The target is ribosome maturation factor RimM from Lactobacillales: MEYFDVGKIVNTQGLKGELRVQPITDFPDQRFKKGEKVTAFLKDGKTVELEVDGKRKHKNFVLIHFKGLDSINDVTFLKPSILKITREQQENLELDPDTYFYHEIIGLDVFKENGELVGTVKDIMELGPNDVWVVKRNNQPDLLLPKIDDVIKNVDLKNHKIIVDVLEGLE

The starting binder is a nanobody: EVQLVESGGGLVQPGRSLTLSCAASGFISSDDVMGWYRQAPGKQRELVAAIIGGYAGYADSVKGRFTISRDNAKNSIYLQMNSLRPEDTALYYCAAFLTSAKVQYWGQGTQVTVSS

In silico complex, binder last:
């Protein structure tokens, strides 16, 4: 069975079963959300299947609580360990459809809802609560699209396309 | 219909400052994206700065030197350009994407030349 590293338990935190986890994954918010299952690989080679029931950020760590492990005495044996997931779990990871890495978005083709090609994402400018997606167009000036639901309708990473709502011919 | 009119360009020496203005005819809301692009001779047009609401962003090449700002009462945006370099020489364009109308407008540009 193929496993992938997602984090390292480096210490306990407090008396109520929280653990300090150093993330290895690019998707710590999704990988460690409530209900996610992970396998702890202990230093002696034993494995323990765990289910996340709470998390919070603390400095450079994610503080994670596992279901049913409510005391420091229940979790000390997990220090140190490597948290891993199977290949099937990685392929089945449910991502928030509104959460993307910029490198996944830059270069995607941009279409209107009617299927008409608008252009290609050239750049993303981070502007606090709303990013601006810069769309390069053939023989036309770039568009400055705010990342909001009324404008960015759908992002389909599998098919390398983005659906937007913009009006042509008024530029 | 919105028209964008840039002003404030000119010839300046390296190390000096300029302020560009872009006045919009017609209503621009805080939800609309406004920005400055520039195009140097023989190069592609590049985004320099953008603003939506009270939040601003910058290209790496101008970060720390340029500041975009917005005056809603005057229906205008500004680009304060400090510590100008010869590579900042370009035609500077104002742009606005009107979020509710789903349409973008461009100005005609104002020339900035930075030369000894």
């Amino acid at each position: 069975m193929e496993y992938f590293d997602v984090g390292k338990i480096v210490n306990t935190q407090g008396l109520k079963g929280e653990l300090r986890v150093q993330p290895i994954t690019d998707f710590p918010d999704q990988r460690f959300k409530k209900g996610e299952k992970v396998t702890a690989f202990l230093k002696d080679g034993k494995t323990v299947e765990l289910e996340v029931d709470g998390k919070r950020k603390h400095k450079n760590f994610v503080l994670i609580h596992f279901k049913g492990l409510d005391s420091i005495n229940d979790v000390t044996f997990l220090k140190p360990s490597i948290l891993k997931i199977t290949r099937e779990q990685q392929e089945n990871l449910e991502l928030d459809p509104d959460t993307y890495f910029y490198h996944e978005i830059i270069g995607l083709d941009v279409f209107k809802e009617n299927g008409e090609l608008v252009g290609t994402v050239k750049d993303i400018m981070e502007l606090g609560p709303n990013d601006v997606w810069v769309v390069k167009r053939n023989n036309q000036p770039d568009l400055l699209l705010p990342k909001i639901d009324d404008v960015i309708k759908n992002v389909d990473l599998k098919n390398h396309k983005i659906i937007v709502d913009v009006l042509e011919g008024l530029e | 219909e919105v028209q964008l009119v840039e002003s404030g360009g000119g010839l300046v020496q390296p190390g000096r400052s300029l302020t560009l203005s872009c006045a919009a005819s017609g209503f621009i809301s805080s939800d609309d994206v406004m920005g400055w692009y520039r195009q140097a001779p023989g190069k592609q047009r590049e985004l320099v700065a953008a603003i939506i609401g009270g939040y601003a962003g910058y290209a790496d090449s101008v970060k720390g030197r340029f500041t975009i700002s917005r005056d809603n009462a005057k229906n205008s945006i500004y680009l304060q350009m400090n510590s100008l370099r010869p590579e900042d020489t370009a035609l500077y364009y104002c742009a606005a994407f009107l979020t509710s109308a789903k349409v973008q407008y461009w100005g005609q540009g104002t020339q900035v030349t930075v030369s000894s």

The site combines hydrophobic strand residues of the target, including Met125, Val132, Leu144 and Pro146, with loops that carry Leu127, Leu167 and the acidic Asp150 and Asp165. Residues are numbered sequentially along each chain, not by an antibody scheme. All structures and binding effects described here are computed predictions, not experimental measurements. Each step mutates the parent sequence, meaning the best design so far, and is compared with it.

## Step 1: Y55A and A95E

Q: The binder's Tyr55, in CDR2, rests against target Leu127 and Pro129, while Ala95 in CDR3 grazes target Leu144. What happens with Y55A and A95E together?

A: The pair is computed to be unfavorable and is dropped. Ala55 keeps Leu127 but loses Pro129, and the binder's Phe97 and Gln104 give up interactions with Leu144. A charged Glu95 near that hydrophobic residue may be responsible, but the mutations are not tested separately.

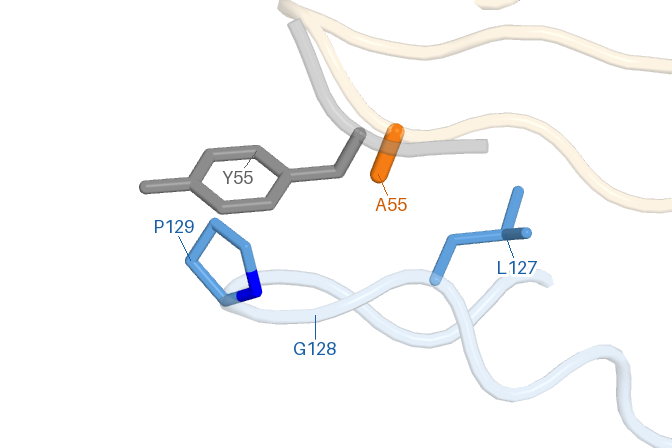
Y55A beside target Leu127, Gly128 and Pro129, with the old side chain gray, the new one orange and the target residues blue. Each close-up shows one of several predicted models, with close polar atoms joined by dashes; the text follows the consensus of the predictions, so the two can differ.

## Step 2: G57T

Q: Gly57 in CDR2 makes only light contact with target Met125, Glu126 and Leu127. How does G57T fare?

A: It is predicted to bind far worse, so the parent sequence stays. No reliable bound structure emerges. Plausibly there is no room for a branched side chain, or the backbone needs glycine's flexibility.

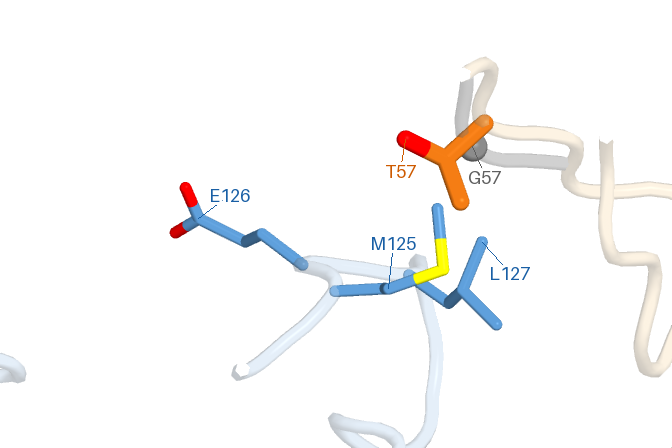
G57T with target Met125, Glu126 and Leu127.

## Step 3: K102S

Q: Lys102 in CDR3 forms a salt bridge with target Asp165, lies against Asp150, Val151 and Val166, and pairs its backbone with that of Leu167. What does K102S do?

A: The mutation is computed to be unfavorable, and lysine is kept. Serine preserves the backbone pairing and hydrogen bonds to Asp165, but no longer reaches Asp150 or Val151. Losing both length and charge probably accounts for the cost.

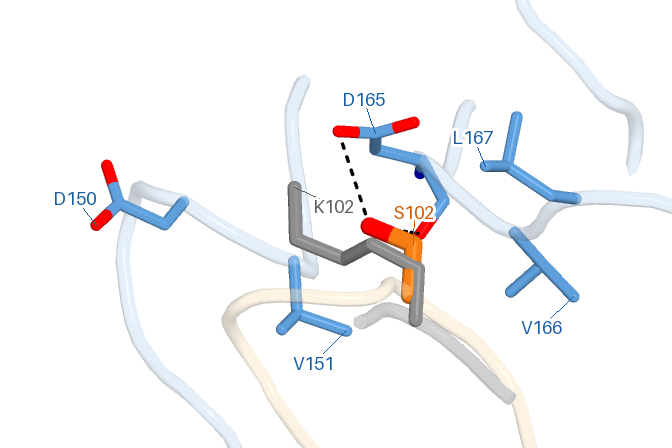
K102S among target Asp150, Val151, Asp165, Val166 and Leu167.

## Step 4: V33Y

Q: Val33 in CDR1 sits against target Val132, Leu144 and Pro146. What follows from V33Y?

A: Predicted binding is far worse, and the variant is set aside. The complex cannot be modelled with confidence, but a likely explanation is that tyrosine is too bulky for the hydrophobic space that valine fills.

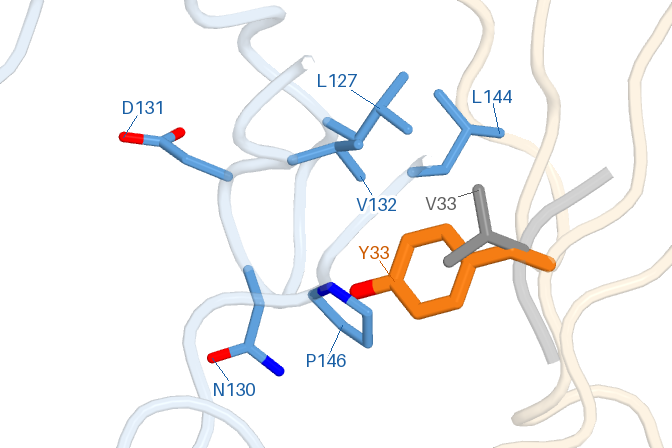
V33Y with nearby target residues, including Val132, Leu144 and Pro146.

## Step 5: G57V

Q: G57V puts a nonpolar side chain where the binder's Gly57 skims target Met125 through Leu127. How does it compare with the parent sequence?

A: It is computed to be strongly unfavorable, with no dependable pose, so Gly57 remains. Valine and threonine differ in polarity but share a branched shape, which points to crowding or backbone strain.

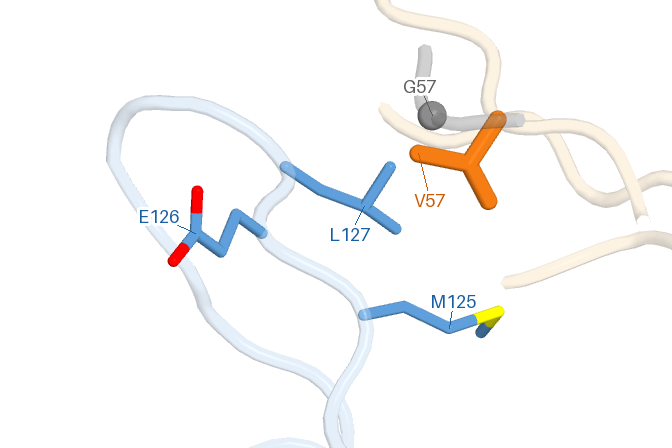
G57V alongside target Met125, Glu126 and Leu127.

## Step 6: Q104H

Q: Gln104 in CDR3 hydrogen bonds to the target backbone at Asp142 and Leu144 and contacts Leu143. What is the effect of Q104H?

A: This variant is predicted to bind worse and is not kept. Histidine retains the bond to Leu144 but loses the one to Asp142. Glutamine's flexible amide probably matches this stretch of backbone better than a rigid ring does.

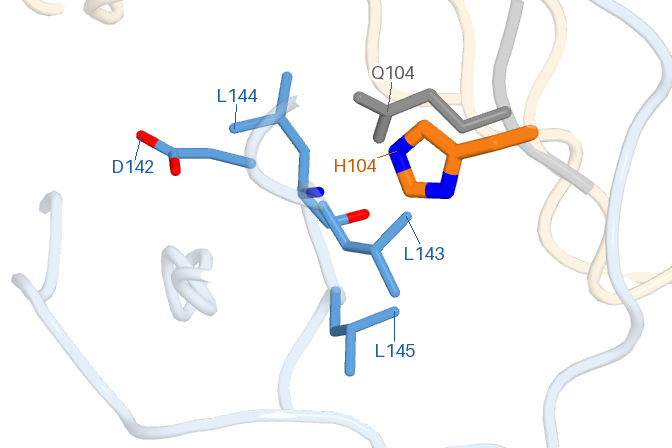
Q104H next to target Asp142, Leu143, Leu144 and Leu145.

## Step 7: Y55G

Q: The binder's Tyr55 still lies on target Leu127 and Pro129. What if Y55G removes its side chain entirely?

A: The design is predicted to bind better and becomes the parent sequence. Gly55 only brushes Leu127. Elsewhere, binder Thr99 meets target Ile148 and binder Tyr37 bonds to the Asp142 backbone, although that bond also appears in unfavorable variants. The contacts do not clearly explain the gain; glycine may let CDR2 turn with less strain.

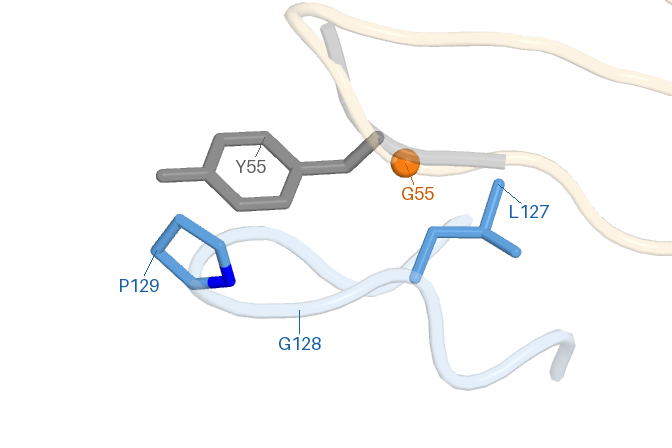
Y55G beside target Leu127, Gly128 and Pro129.

## Step 8: A56L

Q: Next along CDR2, Ala56 makes glancing contact with target Leu127. What does the larger side chain of A56L bring?

A: The result is computed to be strongly unfavorable, so alanine stays. Leucine only grazes target Glu126 and Leu127, while binder Ile52 loses its contact with Val132. The added bulk may displace the loop, though these modest changes hardly explain so large a penalty.

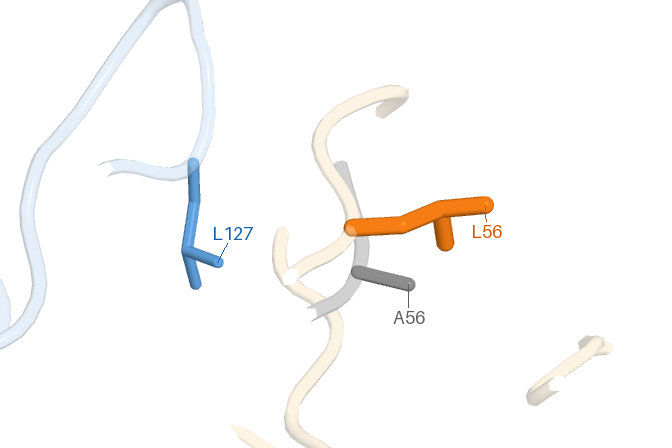
A56L near target Leu127.

## Step 9: L98P and K102L

Q: In CDR3, Leu98 has no lasting contact with the target, while Lys102 now forms salt bridges with target Asp150 and Asp165. How do L98P and K102L fare together?

A: The double mutant is predicted to bind far worse and is discarded. Leu102 keeps the backbone bond to Leu167 but cannot form salt bridges, and binder Phe97 loses target Leu144. Pro98 stays off the target but could distort CDR3. Neither mutation can be blamed alone.

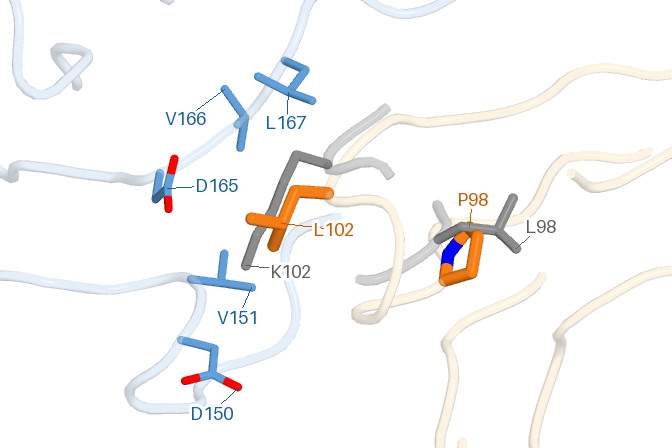
K102L and L98P, with target Asp150, Asp165 and Leu167 among the residues drawn.

## Step 10: V103Y

Q: Val103 in CDR3 leans on target Leu167. What happens when V103Y places an aromatic ring there?

A: The mutation is computed to be favorable and joins Y55G in the parent sequence. Tyr103 keeps Leu167 and extends to Glu168, while binder Asp31 gains a hydrogen bond to target Asn130. The ring probably helps by covering more of the target loop.

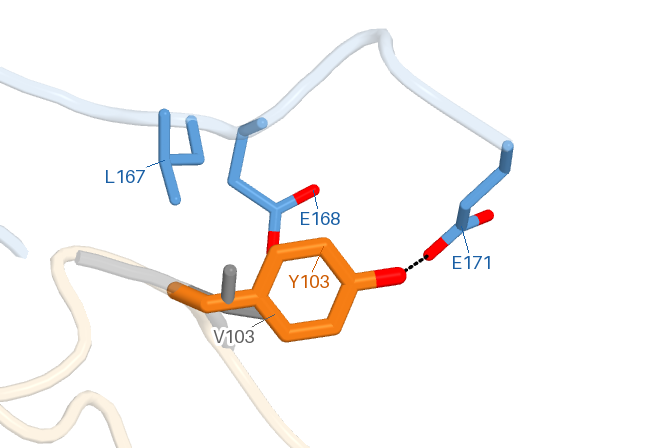
V103Y with target Leu167, Glu168 and Glu171.

## Step 11: V33M and F97I

Q: Binder Val33 contacts target Val132, Leu144 and Pro146, and Phe97 in CDR3 spans target Leu143 through Pro146, Val151 and Val166. What comes of V33M with F97I?

A: Together they are predicted to bind far worse, and neither is retained. No trustworthy structure is obtained, and their effects cannot be separated. Both new residues are nonpolar, which suggests that this patch requires a particular shape as well as hydrophobicity.

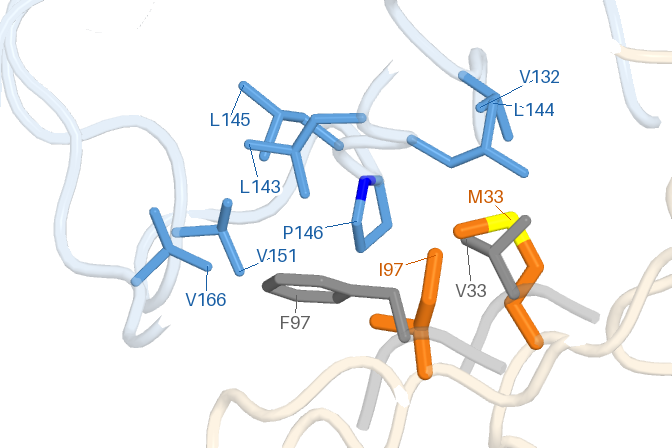
F97I and V33M with target Val132, Leu143 through Pro146, Val151 and Val166.

## Step 12: K102F

Q: In the current parent sequence, Lys102 forms a salt bridge with target Asp165 and bonds to the backbones of Asp150 and Leu167. How does K102F perform?

A: It is computed to be unfavorable, leaving the parent sequence unchanged. Phenylalanine contacts Asp150, Val151, Asp165 and Val166 and keeps the Leu167 bond. That packing apparently does not repay the lost polar interactions, which include the bond from binder Asp31 to target Asn130.

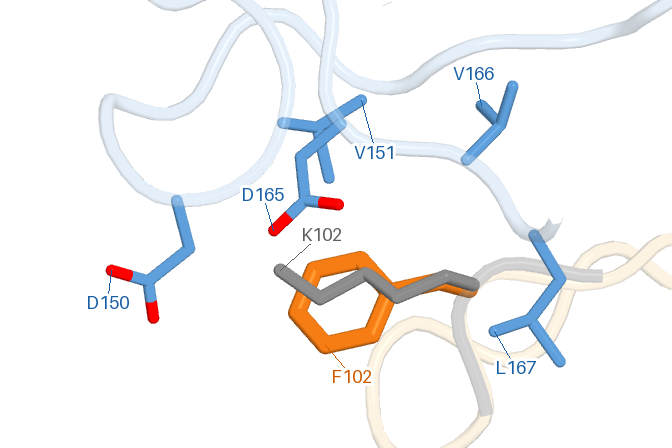
K102F among target Asp150, Val151, Asp165, Val166 and Leu167.

## Step 13: I52S

Q: Ile52 in CDR2 touches target Leu127 and Val132. What does the small, polar replacement I52S do?

A: Predicted binding is about the same, and the parent sequence keeps isoleucine. Serine holds on to Leu127 but not Val132, suggesting that the Val132 contact from this position contributes little.

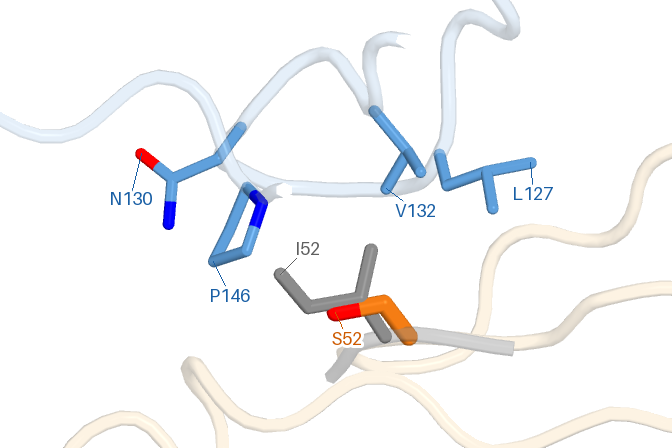
I52S with target Leu127, Asn130, Val132 and Pro146.

## Step 14: K102L and Y103R

Q: Binder Lys102 pairs with target Asp165, and Tyr103 lies against target Leu167 and Glu168. What if K102L and Y103R move the positive charge along by one position?

A: The pair is computed to be roughly neutral and is not adopted. Leu102 contacts Asp165, Val166 and Leu167 with its backbone bond intact, and Arg103 touches Leu167 without forming a salt bridge. The lysine's salt bridge is thus dispensable here, perhaps because arginine keeps a positive charge near the acidic loops.

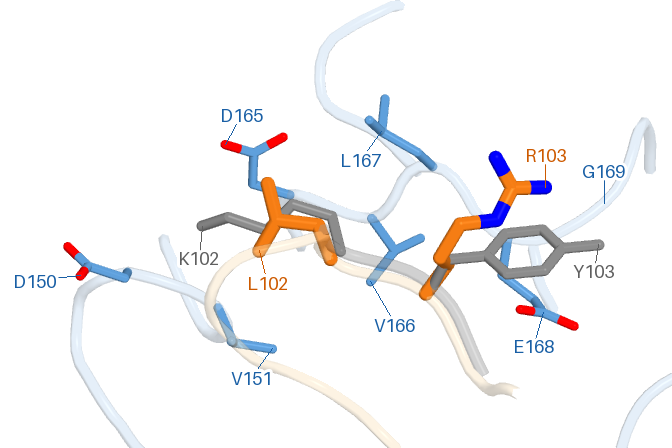
K102L and Y103R with target residues including Asp150, Asp165, Leu167 and Glu168.

## Step 15: Y58R and A101T

Q: Tyr58 in CDR2 just reaches target Met125, and Ala101 in CDR3 lightly touches target Leu167. What is the outcome of Y58R with A101T?

A: This design is predicted to bind better, and both mutations enter the parent sequence. Arg58 forms a salt bridge with target Asp123 and lies along Met125, while binder Ala56 gains a backbone hydrogen bond with Leu127. Thr101 remains marginal. The contacts suggest a role for arginine, but neither mutation is tested alone.

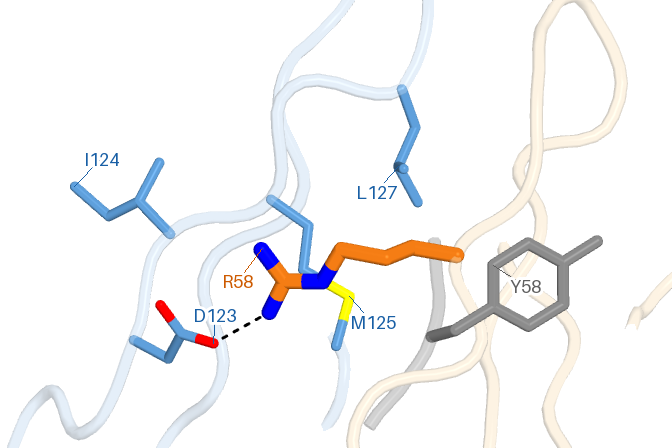
Y58R beside target Asp123, Ile124, Met125 and Leu127.

## Step 16: K102N

Q: Binder Lys102 now has salt bridges to target Asp150 and Asp165 and contacts Val151 and Val166. How does K102N compare?

A: The change is computed to be unfavorable, so lysine stays. Asparagine hydrogen bonds to Asp165 and the Asp150 backbone and keeps the Leu167 bond, but loses the salt bridges and the valine contacts. As with serine, a short neutral side chain seems an incomplete substitute.

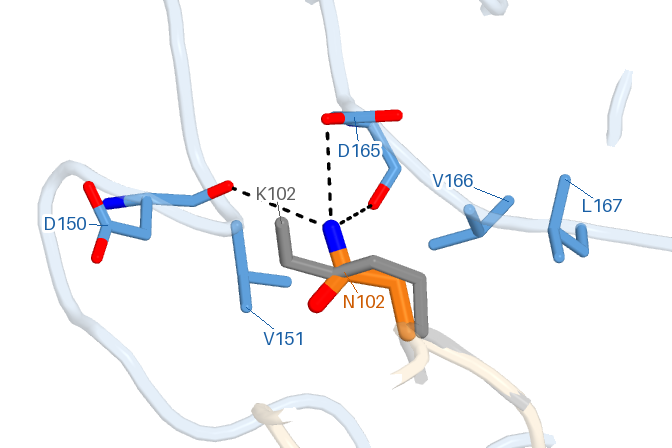
K102N among target Asp150, Val151, Asp165, Val166 and Leu167.

## The resulting design

The best design overall carries Y55G, Y58R, A101T and V103Y. It is predicted to bind far better than the start, and its interface is modelled with confidence.

Its sequence is: EVQLVESGGGLVQPGRSLTLSCAASGFISSDDVMGWYRQAPGKQRELVAAIIGGGAGRADSVKGRFTISRDNAKNSIYLQMNSLRPEDTALYYCAAFLTSTKYQYWGQGTQVTVSS

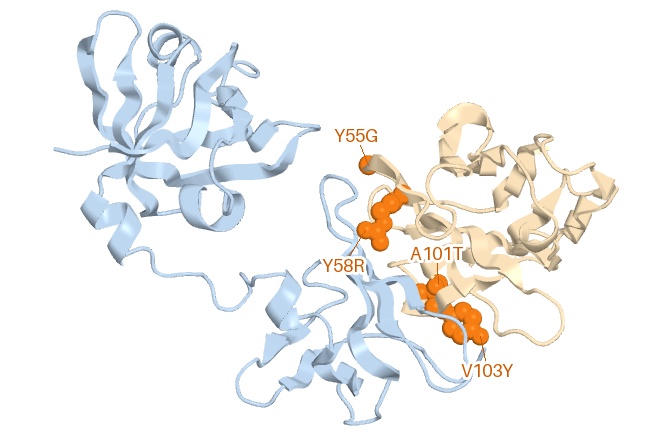
The whole final complex, with the target pale blue, the binder pale orange and the side chains that differ from the start as orange spheres.

## What RimM wants from a binder

The predictions favor a closely fitted hydrophobic center, with binder Val33 and Phe97 over target Leu144 and Pro146. Beside it, binder Gln104 and Tyr37 hydrogen bond to the target backbone, and an amide is preferred to histidine at 104.

Around this center, they favor long, positive side chains facing the target's aspartates. Lys102, at Asp150 and Asp165, outranks every single replacement tried, although leucine there with arginine at 103 comes out about level. Arg58 reaches Asp123, with the caveat that it is assessed only together with Thr101. Tyrosine is favored over valine at binder position 103, against target Leu167.

In CDR2, the predictions prefer the small residues Gly55, Ala56 and Gly57 near target Leu127, while position 52 tolerates serine. They argue against bulk at binder positions 33 and 56, branched residues at 57, and removing the charge at 102 with none added nearby. The pairs Y55A with A95E, L98P with K102L, and V33M with F97I are also computed to be unfavorable.